Notebook on an antibody Fv against PqqD

The only tryptophan in the target lies on a β-strand, beside a tyrosine and between two glutamines. That mix of aromatic and polar side chains was the most distinctive feature of the site studied here. The target was coenzyme PQQ synthesis protein D (PqqD) from Actinomycetes, a small protein of the pathway that makes the cofactor PQQ, and the chain used may be one domain of it. The binder was an antibody Fv, a heavy and a light variable domain. Structures and effects alike were computed: each reported effect rests on how a structure prediction model scored the interface, and nothing was measured.

Target sequence: METFLRSELELAVTEYGAVLLDLRDGQYWQLSRTAARVVQALRDGRGRDGAVADLTSHFDVAVERARQDVDTLLDELRSAGLAVR

Starting binder, heavy then light: VH: EVQLQESGPSLVKPSQTLSLTCSVTGDSITSDIWSWIRKFPGNKLEYMGYIFPRGSASYHPSLKSRISITRDTSKNQYYLQLNSVTTEDTATYYCASALRPVWGAGTTVTVSS VL: DIVLTQSPATLSVTPGDSVSLSCRASQSVSSFLHWYQQKSHESPRLLIKYASTLESGIPSRFSGSGSGTDFTLSINSVETEDFGMYFCQQNVGGRVTFGGGTKLEIK

Co-folded model of the target and the binder:
């Protein structure tokens, strides 16, 4: 089962930080650097495994910790209504 | 060094539209997320909304029916429109970066007949 | 919206006193809580970002602590230039909100 971001979301990643905007209701979410990479992996269709790979390749984190961090963020996205499945 | 400056009227009549301009120098307005914030008498601050690098905007729900934030990238400016103002919209209005601690000096707008 | 409640509303102190200002969130904001100072006729100035990180150029007598819902801004040995308004701000998710502010004034 793959997790997908809901439609009508806009990700802005700048040198100063990252934000995910919900275009339907105007709410937005400040993202950490790790969260921004996970969201980008989902937008690119690379799923959970792609997000884990991004974290382990760009941060000094073990694979098991990266999996846990990704799964935690996916749960948060679902709870916020930003992900389907 | 990025600088922000608000401009617009200091007095607006009830039921009219408040229109403000933020001029950005020292950076492109497409390189950050830019916001409008207001400070009411009594020192309460409220984020009104912001505009994304691609031009999408986000608004406070209490203002959503009457607020618009737009931009002109060729002038490096972004704008606030607030329709149907009342005396409760009297405030000092600031433009600011959403991601950096950079604010304009603020412009005080009074809504009065 | 996440409501930030600051206390006290006003804090009257003598220069040299050490003080703590409270900000309580209606739900967890993790560490996405920031502290601003605003003096009369000035724009807000960021003091503390992400609950406890001192912004560059801010004197070390300022510090922040807390996570989740309860946050504290501390000023060790208040100086005359420290009088003014202090606001907390959250940006964890949903809409950015500010606390109602604490006025730090001379006794």
């Amino acid at each position: 089962m793959e997790t997908f971001l809901r439609s009508e979301l806009e990700l802005a990643v700048t040198e100063y930080g990252a934000v995910l905007l919900d275009l339907r209701d105007g709410q937005y979410w400040q993202l950490s650097r790790t969260a921004a990479r996970v969201v980008q992996a989902l937008r690119d269709g690379r799923g959970r495994d792609g997000a884990v790979a991004d974290l382990t390749s760009h941060f000094d984190v073990a694979v098991e910790r990266a999996r846990q961090d990704v799964d935690t963020l996916l749960d948060e996205l679902r709870s916020a209504g930003l992900a389907v499945r | 060094e990025v600088q922000l400056q608000e401009s617009g009227p200091s007095l607006v009549k009830p039921s009219q539209t408040l229109s403000l301009t933020c001029s950005v120098t020292g950076d492109s307005i497409t390189s950050d997320i830019w916001s409008w914030i207001r400070k009411f008498p009594g020192n309460k601050l409220e984020y009104m909304g912001y505009i994304f690098p691609r031009g999408s905007a986000s608004y406070h729900p209490s203002l959503k029916s009457r607020i618009s934030i737009t931009r002109d990238t060729s002038k490096n400016q972004y704008y606030l429109q607030l329709n149907s103002v009342t005396t409760e919209d009297t405030a000092t209005y600031y433009c600011a970066s959403a991601l950096r601690p950079v604010w304009g000096a603020g412009t005080t707008v009074t809504v009065s007949s | 919206d996440i409501v930030l409640t600051q206390s006290p509303a006003t804090l009257s102190v003598t220069p040299g006193d050490s003080v703590s200002l409270s900000c309580r969130a209606s739900q967890s904001v993790s560490s996405f809580l920031h502290w601003y100072q605003q003096k009369s006729h000035e724009s807000p100035r960021l003091l503390i970002k992400y609950a406890s990180t001192l912004e560059s150029g801010i004197p070390s007598r300022f510090s922040g602590s807390g996570s989740g819902t309860d946050f504290t801004l501390s000023i060790n040995s208040v100086e005359t230039e420290d009088f003014g308004m202090y606001f907390c701000q959250q940006n964890v998710g949903g809409r950015v909100t500010f606390g109602g502010g604490t006025k730090l004034e001379i006794k």

Residues were numbered sequentially along each chain, not by an antibody scheme. In the starting model, heavy CDR2 lay over target Glu10, Ala12, Val19, Leu21 and Gly26, heavy CDR1 and CDR3 met Tyr16 and its neighbours, and the light chain covered Gln27, Tyr28 and Gln30. Each step changed one or two residues of the parent sequence, the best design so far.

The first step paired heavy Asp32→Glu, in CDR1, with light Phe32→Asp, also in CDR1. Heavy Asp32 had rested against target Tyr16, and light Phe32 against target Gln30. Binding after this pair of substitutions was predicted to be weaker, and the parent sequence was kept. The model gave no reliable placement for either new side chain. Aspartate offers Gln30 far less nonpolar surface than phenylalanine, which may have been a cost, but the two changes were not separated.

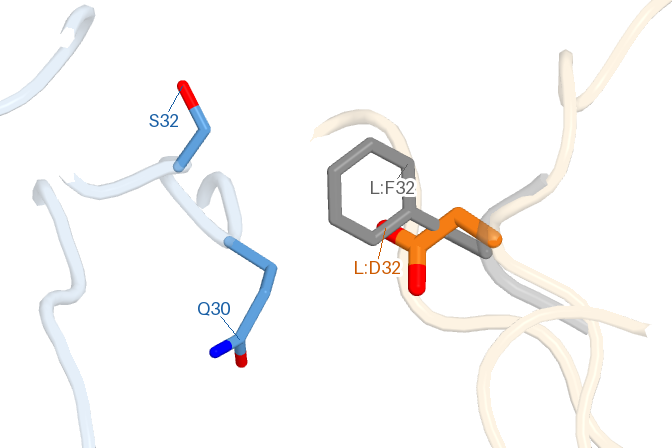
Close-up of light Phe32→Asp laid onto the earlier design's pose, with the old side chain in gray, the new one in orange and target Gln30 and Ser32 in blue. Here and below, any dashes link polar atoms that lie close in one sampled model; the text counts only contacts that most of the models share.

Next came heavy Pro53→Ile, in CDR2, where the proline had sat against target Ala12. With this substitution, the binder was predicted to bind about as tightly as before, so the parent sequence stayed. Ile53 touched Ala12 and also Val19, and the pose shifted. Heavy Ile33 and the backbone of light Gly93 picked up target Tyr28, and heavy Tyr50 hydrogen-bonded to the backbone of Gly26. Heavy Asp32, Ile33 and Leu99 lost their contacts with Tyr16, Val19 and Thr14. Gains and losses probably cancelled.

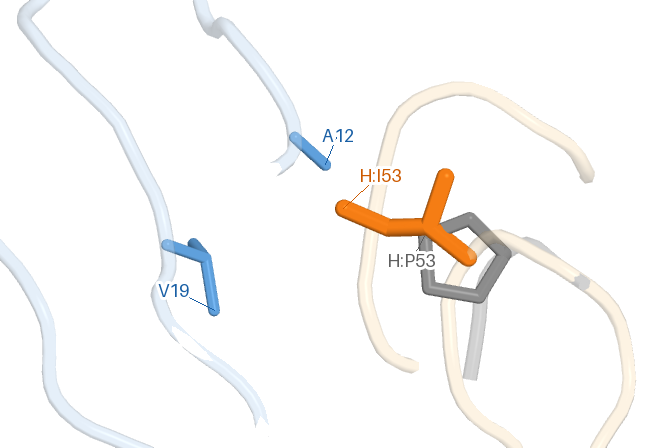
Close-up of heavy Pro53→Ile, with the old binder laid onto the new pose, near target Ala12 and Val19.

Two heavy CDR1 substitutions followed together, Asp27→Ile and Ile33→Met. Asp27 had only grazed target Tyr16, while Ile33 had packed against target Val19. Tried as a pair, they made binding drop, per the model, and the parent sequence was unchanged. Neither new side chain could be placed with confidence, so there were no contacts to explain the loss, and the pair left open which change was responsible.

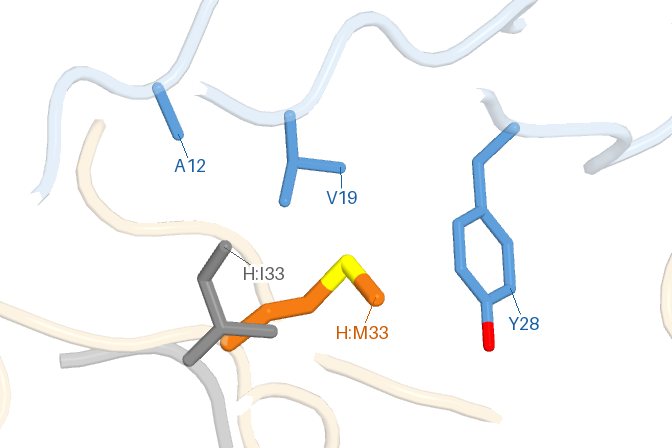
Close-up of heavy Ile33→Met near target Ala12, Val19 and Tyr28.

The next step joined heavy Asp27→Asn, in CDR1, with heavy Ser56→Asn, in CDR2. Asp27 made its slight contact with target Tyr16, and Ser56 hydrogen-bonded to target Glu10. Despite both substitutions, the complex was predicted to hold about as before, and the parent sequence was retained. Asn56 kept the bond to Glu10 and added contact with Leu21, while Asn27 only brushed Glu15. In a shifted pose, heavy Ile33 and the backbone of light Gly93 gained Tyr28, but light Asn91 lost its hydrogen bond to Gln30, and heavy Asp32 and Leu99 lost Tyr16 and Gly17. Both replacements stayed polar and fairly small, which may be why little changed.

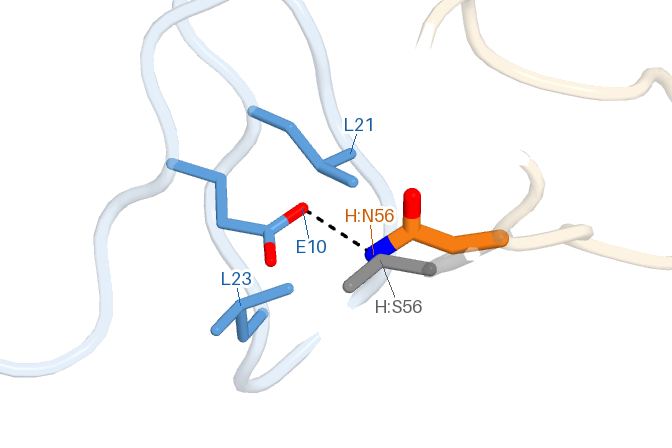
Close-up of heavy Ser56→Asn near target Glu10, Leu21 and Leu23.

Light Gly94→Ile came next, in CDR3. Gly94 had no side chain to offer, but its backbone was hydrogen-bonded to the backbone of target Tyr28. The thing to know about this substitution was that it weakened the predicted interaction with the target, so the parent sequence stood. The model did not settle on a trustworthy position for Ile94. A bulky side chain where there had been none may have crowded this close backbone pairing.

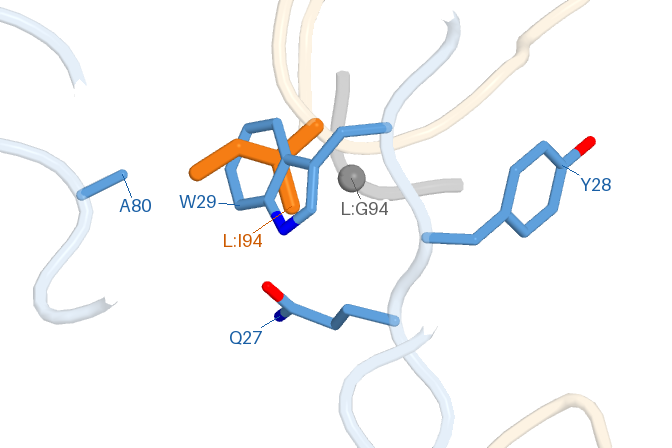
Close-up of light Gly94→Ile laid onto the earlier design's pose, near target Gln27, Tyr28, Trp29 and Ala80.

Two more light CDR3 positions changed at once, Gly93→Val and Arg95→Asn. Gly93 had lightly touched target Tyr28 and Trp29, and Arg95 had lain against target Gln27. Binding after the two substitutions was computed to be weaker, and the parent sequence was not replaced. Neither residue was placed clearly enough to read its contacts. Asparagine is much shorter than arginine and may have reached Gln27 less well, though the share of each change is unknown.

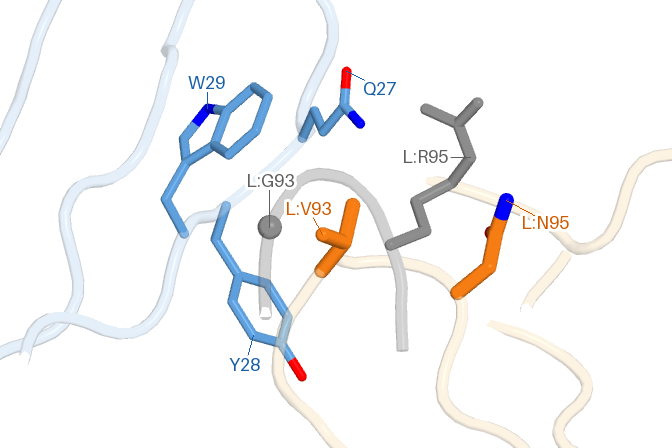
Close-up of light Gly93→Val and Arg95→Asn near target Gln27, Tyr28 and Trp29.

Heavy Asp27→Phe returned to CDR1, at the residue that only skimmed target Tyr16. With this substitution alone, the binder appeared, in the model, to bind the target less tightly, and the parent sequence carried on. Phe27 had no dependable position. An aromatic partner for Tyr16 might have looked attractive, but a large nonpolar ring in place of a small charged group probably suited this spot poorly.

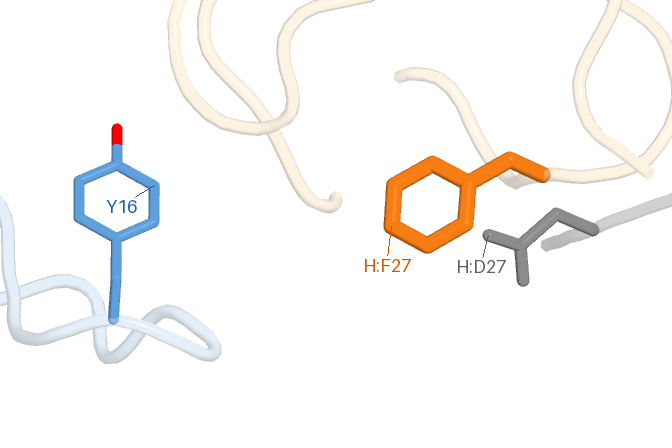
Close-up of heavy Asp27→Phe near target Tyr16.

Heavy Ser58→Gly removed a side chain from CDR2. Ser58 had hydrogen-bonded to the backbone of target Gly26 and packed against that residue. Tried alone, the substitution made binding rise, per the model, and the glycine version became the new parent sequence. Gly58 made only faint contact with Leu21 and Gly26. Losing a hydrogen bond would suggest the opposite result, so the contacts did not explain the gain.

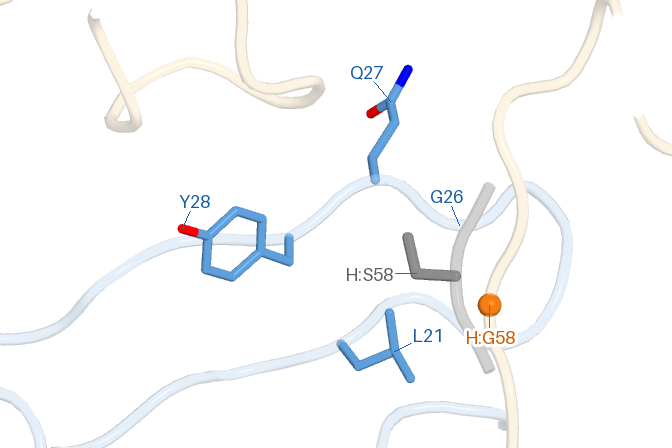
Close-up of heavy Ser58→Gly near target Leu21, Gly26, Gln27 and Tyr28.

On that new parent, heavy Ser56→Leu was tried in CDR2, where Ser56 still hydrogen-bonded to target Glu10. Owing to the substitution, the complex was predicted to weaken, and the parent sequence kept its serine. Leu56 packed against Glu10 and Leu21. Heavy Tyr47 gained a hydrogen bond and packing with Tyr28, and heavy Tyr50 gained Leu21, while heavy Pro53 let go of Ala12. In this pose a nonpolar side chain against charged Glu10 was probably a poor exchange for a hydrogen bond.

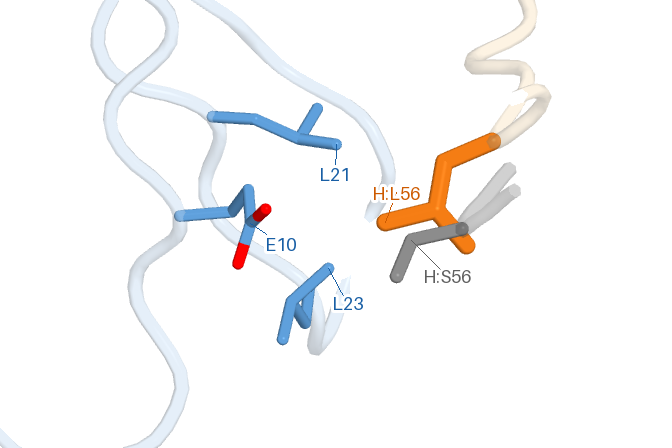
Close-up of heavy Ser56→Leu near target Glu10, Leu21 and Leu23.

Heavy Pro53→Phe came back to the CDR2 residue resting on target Ala12. The thing to know about this substitution was that it weakened the modelled interaction with the target, and the parent sequence remained. The position of Phe53 was uncertain. Phenylalanine is larger than the isoleucine that had left the prediction level here, so size was the likelier problem.

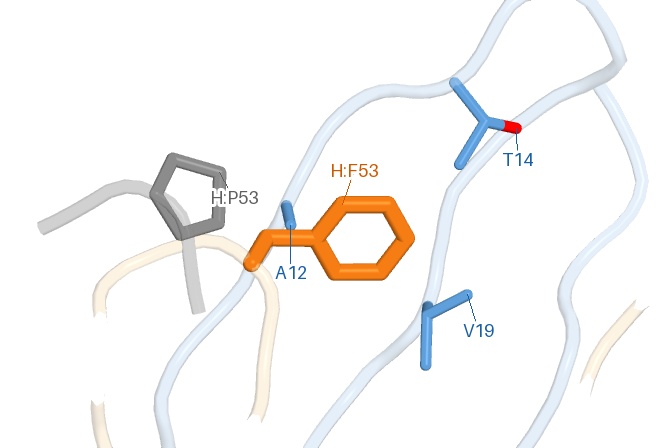
Close-up of heavy Pro53→Phe near target Ala12, Thr14 and Val19.

Heavy Ser56→Leu was then tried again, this time with heavy Pro101→Leu in CDR3. Ser56 hydrogen-bonded to target Glu10, and Pro101 had no lasting contact with the target. Binding after the two substitutions was predicted to be much stronger, and the pair entered the parent sequence. The pose shifted, and Leu56 now packed against Leu21, Leu23 and Gly26 instead of Glu10. Heavy Ile33 and Phe52 gained Tyr28, and heavy Tyr50 hydrogen-bonded to the backbone of Gly26. Phe52 gave up Glu10 and Ala12, and Pro53 gave up Ala12. Leu101 still touched nothing steadily. Since Leu56 alone had lost ground, the gain needed Leu101, perhaps because leucine restrains the backbone less than proline. Leu101 was never tried by itself.

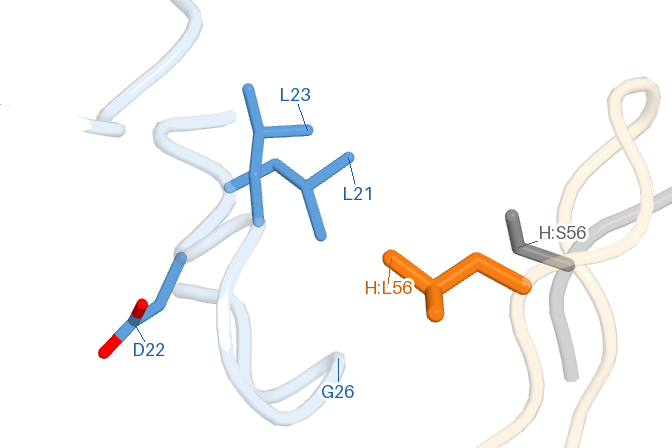
Close-up of heavy Ser56→Leu, with the old binder laid onto the new pose, near target Leu21, Asp22, Leu23 and Gly26.

Light Gly93→Thr followed, in CDR3, at the glycine that faintly touched target Tyr28 and Trp29. With this substitution, the binder was predicted to bind the target more tightly, and threonine joined the parent sequence. Thr93 packed against Trp29. A modest side chain probably covered part of the broad indole surface that glycine had left bare.

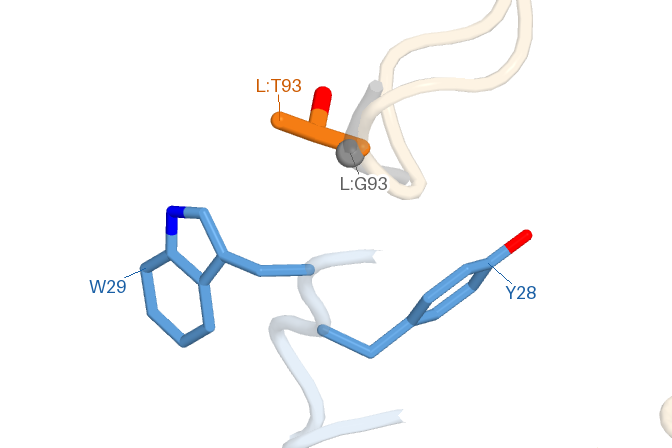
Close-up of light Gly93→Thr near target Tyr28 and Trp29.

The next pair was heavy Leu99→Met, in CDR3, and light Tyr50→Trp, in CDR2. Leu99 packed against target Val19, and light Tyr50 against target Tyr16. Tried together, they made binding drop, per the model, so the parent sequence was left alone. Met99 turned to Tyr28 and Gln30, while Trp50 stayed on Tyr16. Losing the compact nonpolar contact with Val19 may have mattered, but the step did not separate the two changes.

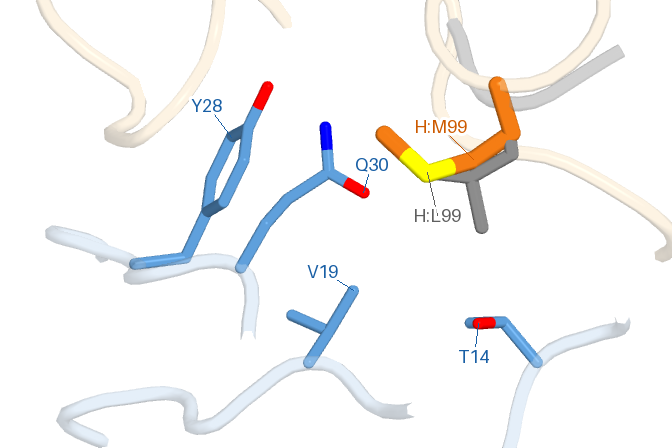
Close-up of heavy Leu99→Met near target Thr14, Val19, Tyr28 and Gln30.

Heavy Arg54→Thr tested a charged contact in CDR2, where Arg54 formed a salt bridge with target Glu10. Even with the substitution, the complex was expected to hold about as before, and the parent sequence kept its arginine. Thr54 made no stable contact with the target. The attraction between opposite charges may have been largely offset by the cost of stripping water from them.

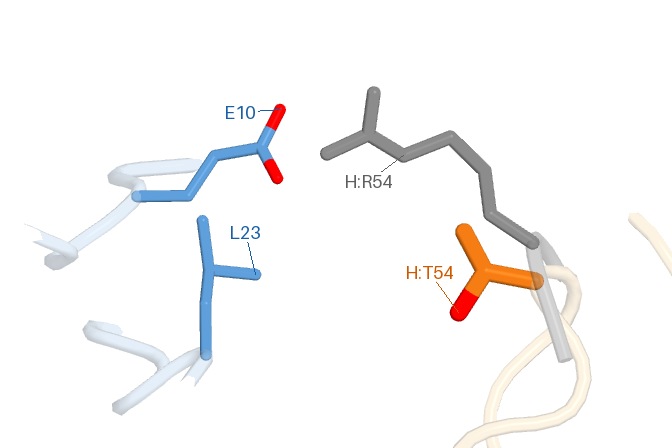
Close-up of heavy Arg54→Thr near target Glu10 and Leu23.

Heavy Leu56→Gln, in CDR2, was paired with light Thr93→Tyr, in CDR3. Leu56 packed against target Leu21, Leu23 and Gly26, and Thr93 against target Trp29. The thing to know about this pair was that it greatly weakened the predicted interaction with the target, and the parent sequence was kept. Tyr93 still packed against Trp29, but Gln56 only lightly met Leu21 and Leu23. A polar side chain was probably a poor match for those leucines, although Tyr93 could also have contributed.

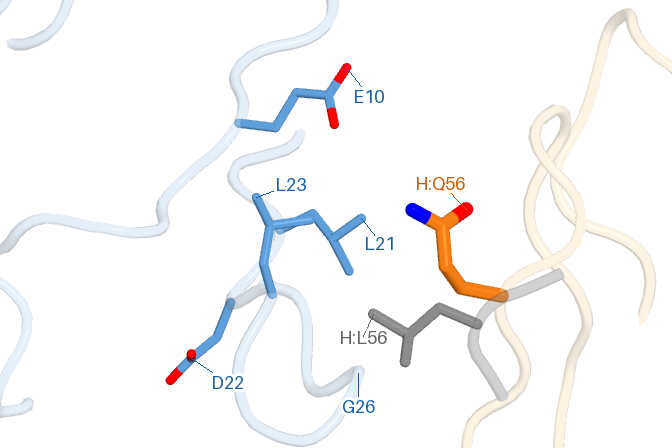
Close-up of heavy Leu56→Gln near target Glu10, Leu21, Asp22, Leu23 and Gly26.

Light Phe32→Tyr added one hydroxyl group in CDR1. Phe32 packed against target Gln30, Leu31 and Ser32. Binding after the substitution was computed to be much weaker, and the parent sequence retained phenylalanine. Tyr32 still packed against Gln30 and gained hydrogen bonds to the backbone of Leu31 and Ser32, while heavy Phe52 lost Val19. The polar hydroxyl may have cost more to bury than its new bonds returned.

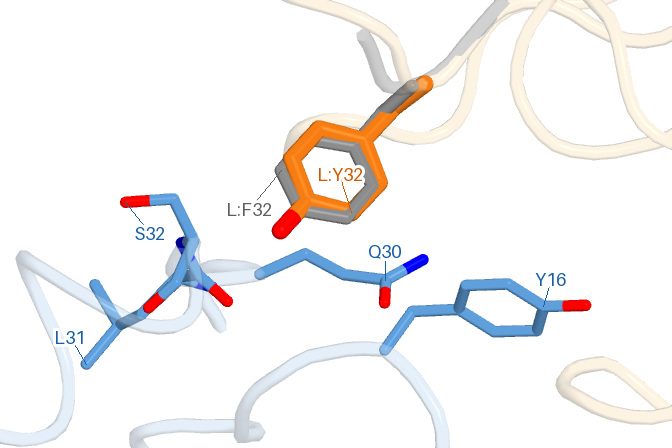
Close-up of light Phe32→Tyr near target Tyr16, Gln30, Leu31 and Ser32.

Heavy Gly58→Asn, in CDR2, was combined with heavy Ala98→Val, in CDR3. Gly58 had no steady contact with the target by then, and Ala98 just met target Tyr28. With both substitutions, the binder appeared, in the model, to bind more tightly, and they were carried into the parent sequence. Asn58 hydrogen-bonded to the backbone of Asp25 and packed against Gly26, while Val98 touched Tyr28 as slightly as alanine had. Heavy Ile33 lost Tyr28 and heavy Leu99 lost Val19. Asparagine's polar side chain suited the exposed backbone there and may have helped, but Val98 was not ruled out.

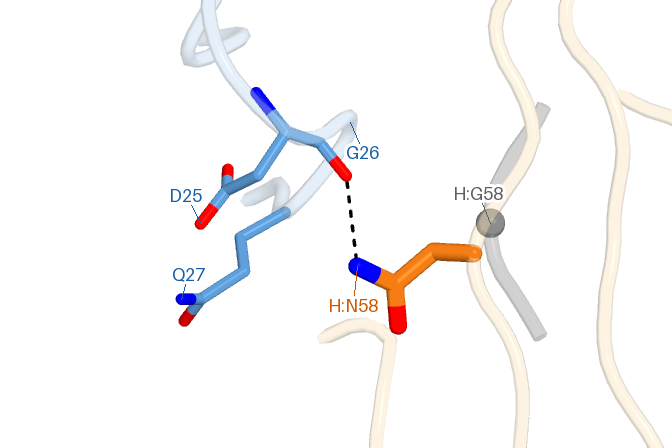
Close-up of heavy Gly58→Asn near target Asp25, Gly26 and Gln27.

Light Val92→Trp put the largest side chain into CDR3, at a residue whose backbone hydrogen-bonded to the backbone of target Gln30. Tried alone, it made binding drop sharply, per the model, and the parent sequence kept valine. Trp92 retained the backbone bond and packed against Trp29. Heavy Val98 gained packing on Tyr28, and the backbone of light Gly94 gained a hydrogen bond to Gln27. The contacts looked richer, so they did not explain the loss; strain from the added bulk is one possibility.

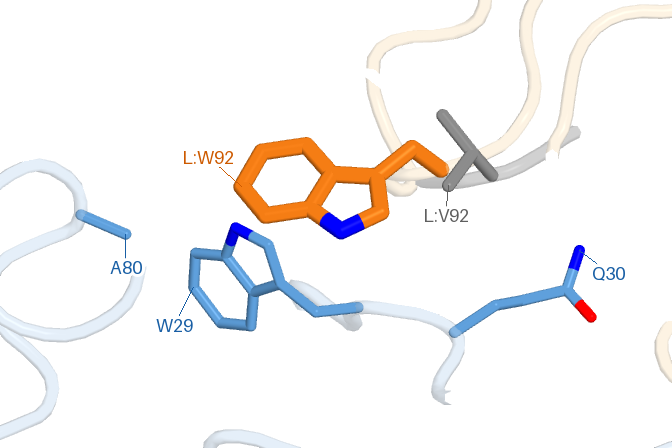
Close-up of light Val92→Trp near target Trp29, Gln30 and Ala80.

That was the last step. The best design overall was therefore the parent sequence that carried heavy Leu56, Asn58, Val98 and Leu101 and light Thr93. It was predicted to bind far better than the starting design.

Final binder, heavy then light: VH: EVQLQESGPSLVKPSQTLSLTCSVTGDSITSDIWSWIRKFPGNKLEYMGYIFPRGLANYHPSLKSRISITRDTSKNQYYLQLNSVTTEDTATYYCASVLRLVWGAGTTVTVSS VL: DIVLTQSPATLSVTPGDSVSLSCRASQSVSSFLHWYQQKSHESPRLLIKYASTLESGIPSRFSGSGSGTDFTLSINSVETEDFGMYFCQQNVTGRVTFGGGTKLEIK

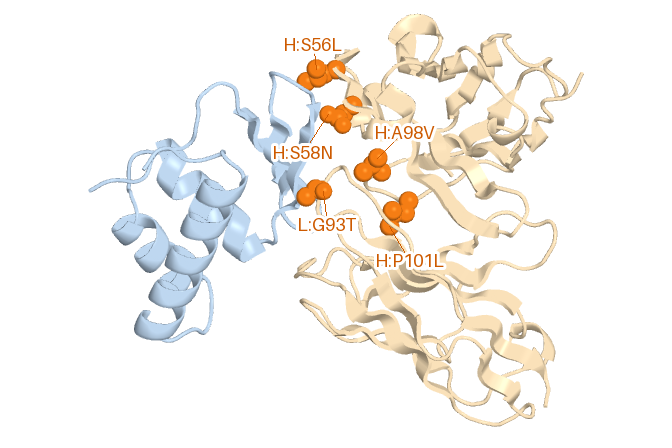
The whole final complex, with the target in pale blue, the binder in pale orange and the side chains that differ from the start shown as orange spheres.

Taken together, the predictions favored a binder that met this target with nonpolar side chains over its leucines and aromatics, and with close backbone pairing along the strand from Gln27 to Leu31. In heavy CDR2, position 56 favored leucine against Leu21, Leu23 and Gly26, but only alongside Leu101; leucine alone lost ground, and glutamine did badly in a pair. Position 58 favored asparagine, which reached the backbone of Asp25, though that gain was shared with Val98. Heavy Tyr50 and Phe52, never varied, lay against Tyr28 in the final model. Arg54 bridged to Glu10 but appeared dispensable, and position 53 tolerated isoleucine but not phenylalanine.

In the light chain, position 32 called for a plain phenylalanine over Gln30, Leu31 and Ser32, since a single hydroxyl was costly. Position 93 favored threonine against Trp29; valine and tyrosine there were tried only in losing pairs, so their own effects stayed unknown. Positions 92 and 94 paired with the strand through their backbones, and the predictions disfavored tryptophan at the first and isoleucine at the second. Heavy position 27 was better left small and polar than made large and nonpolar. For this target, then, the predictions advised against bulk beside the paired strand and against polar groups facing the leucines.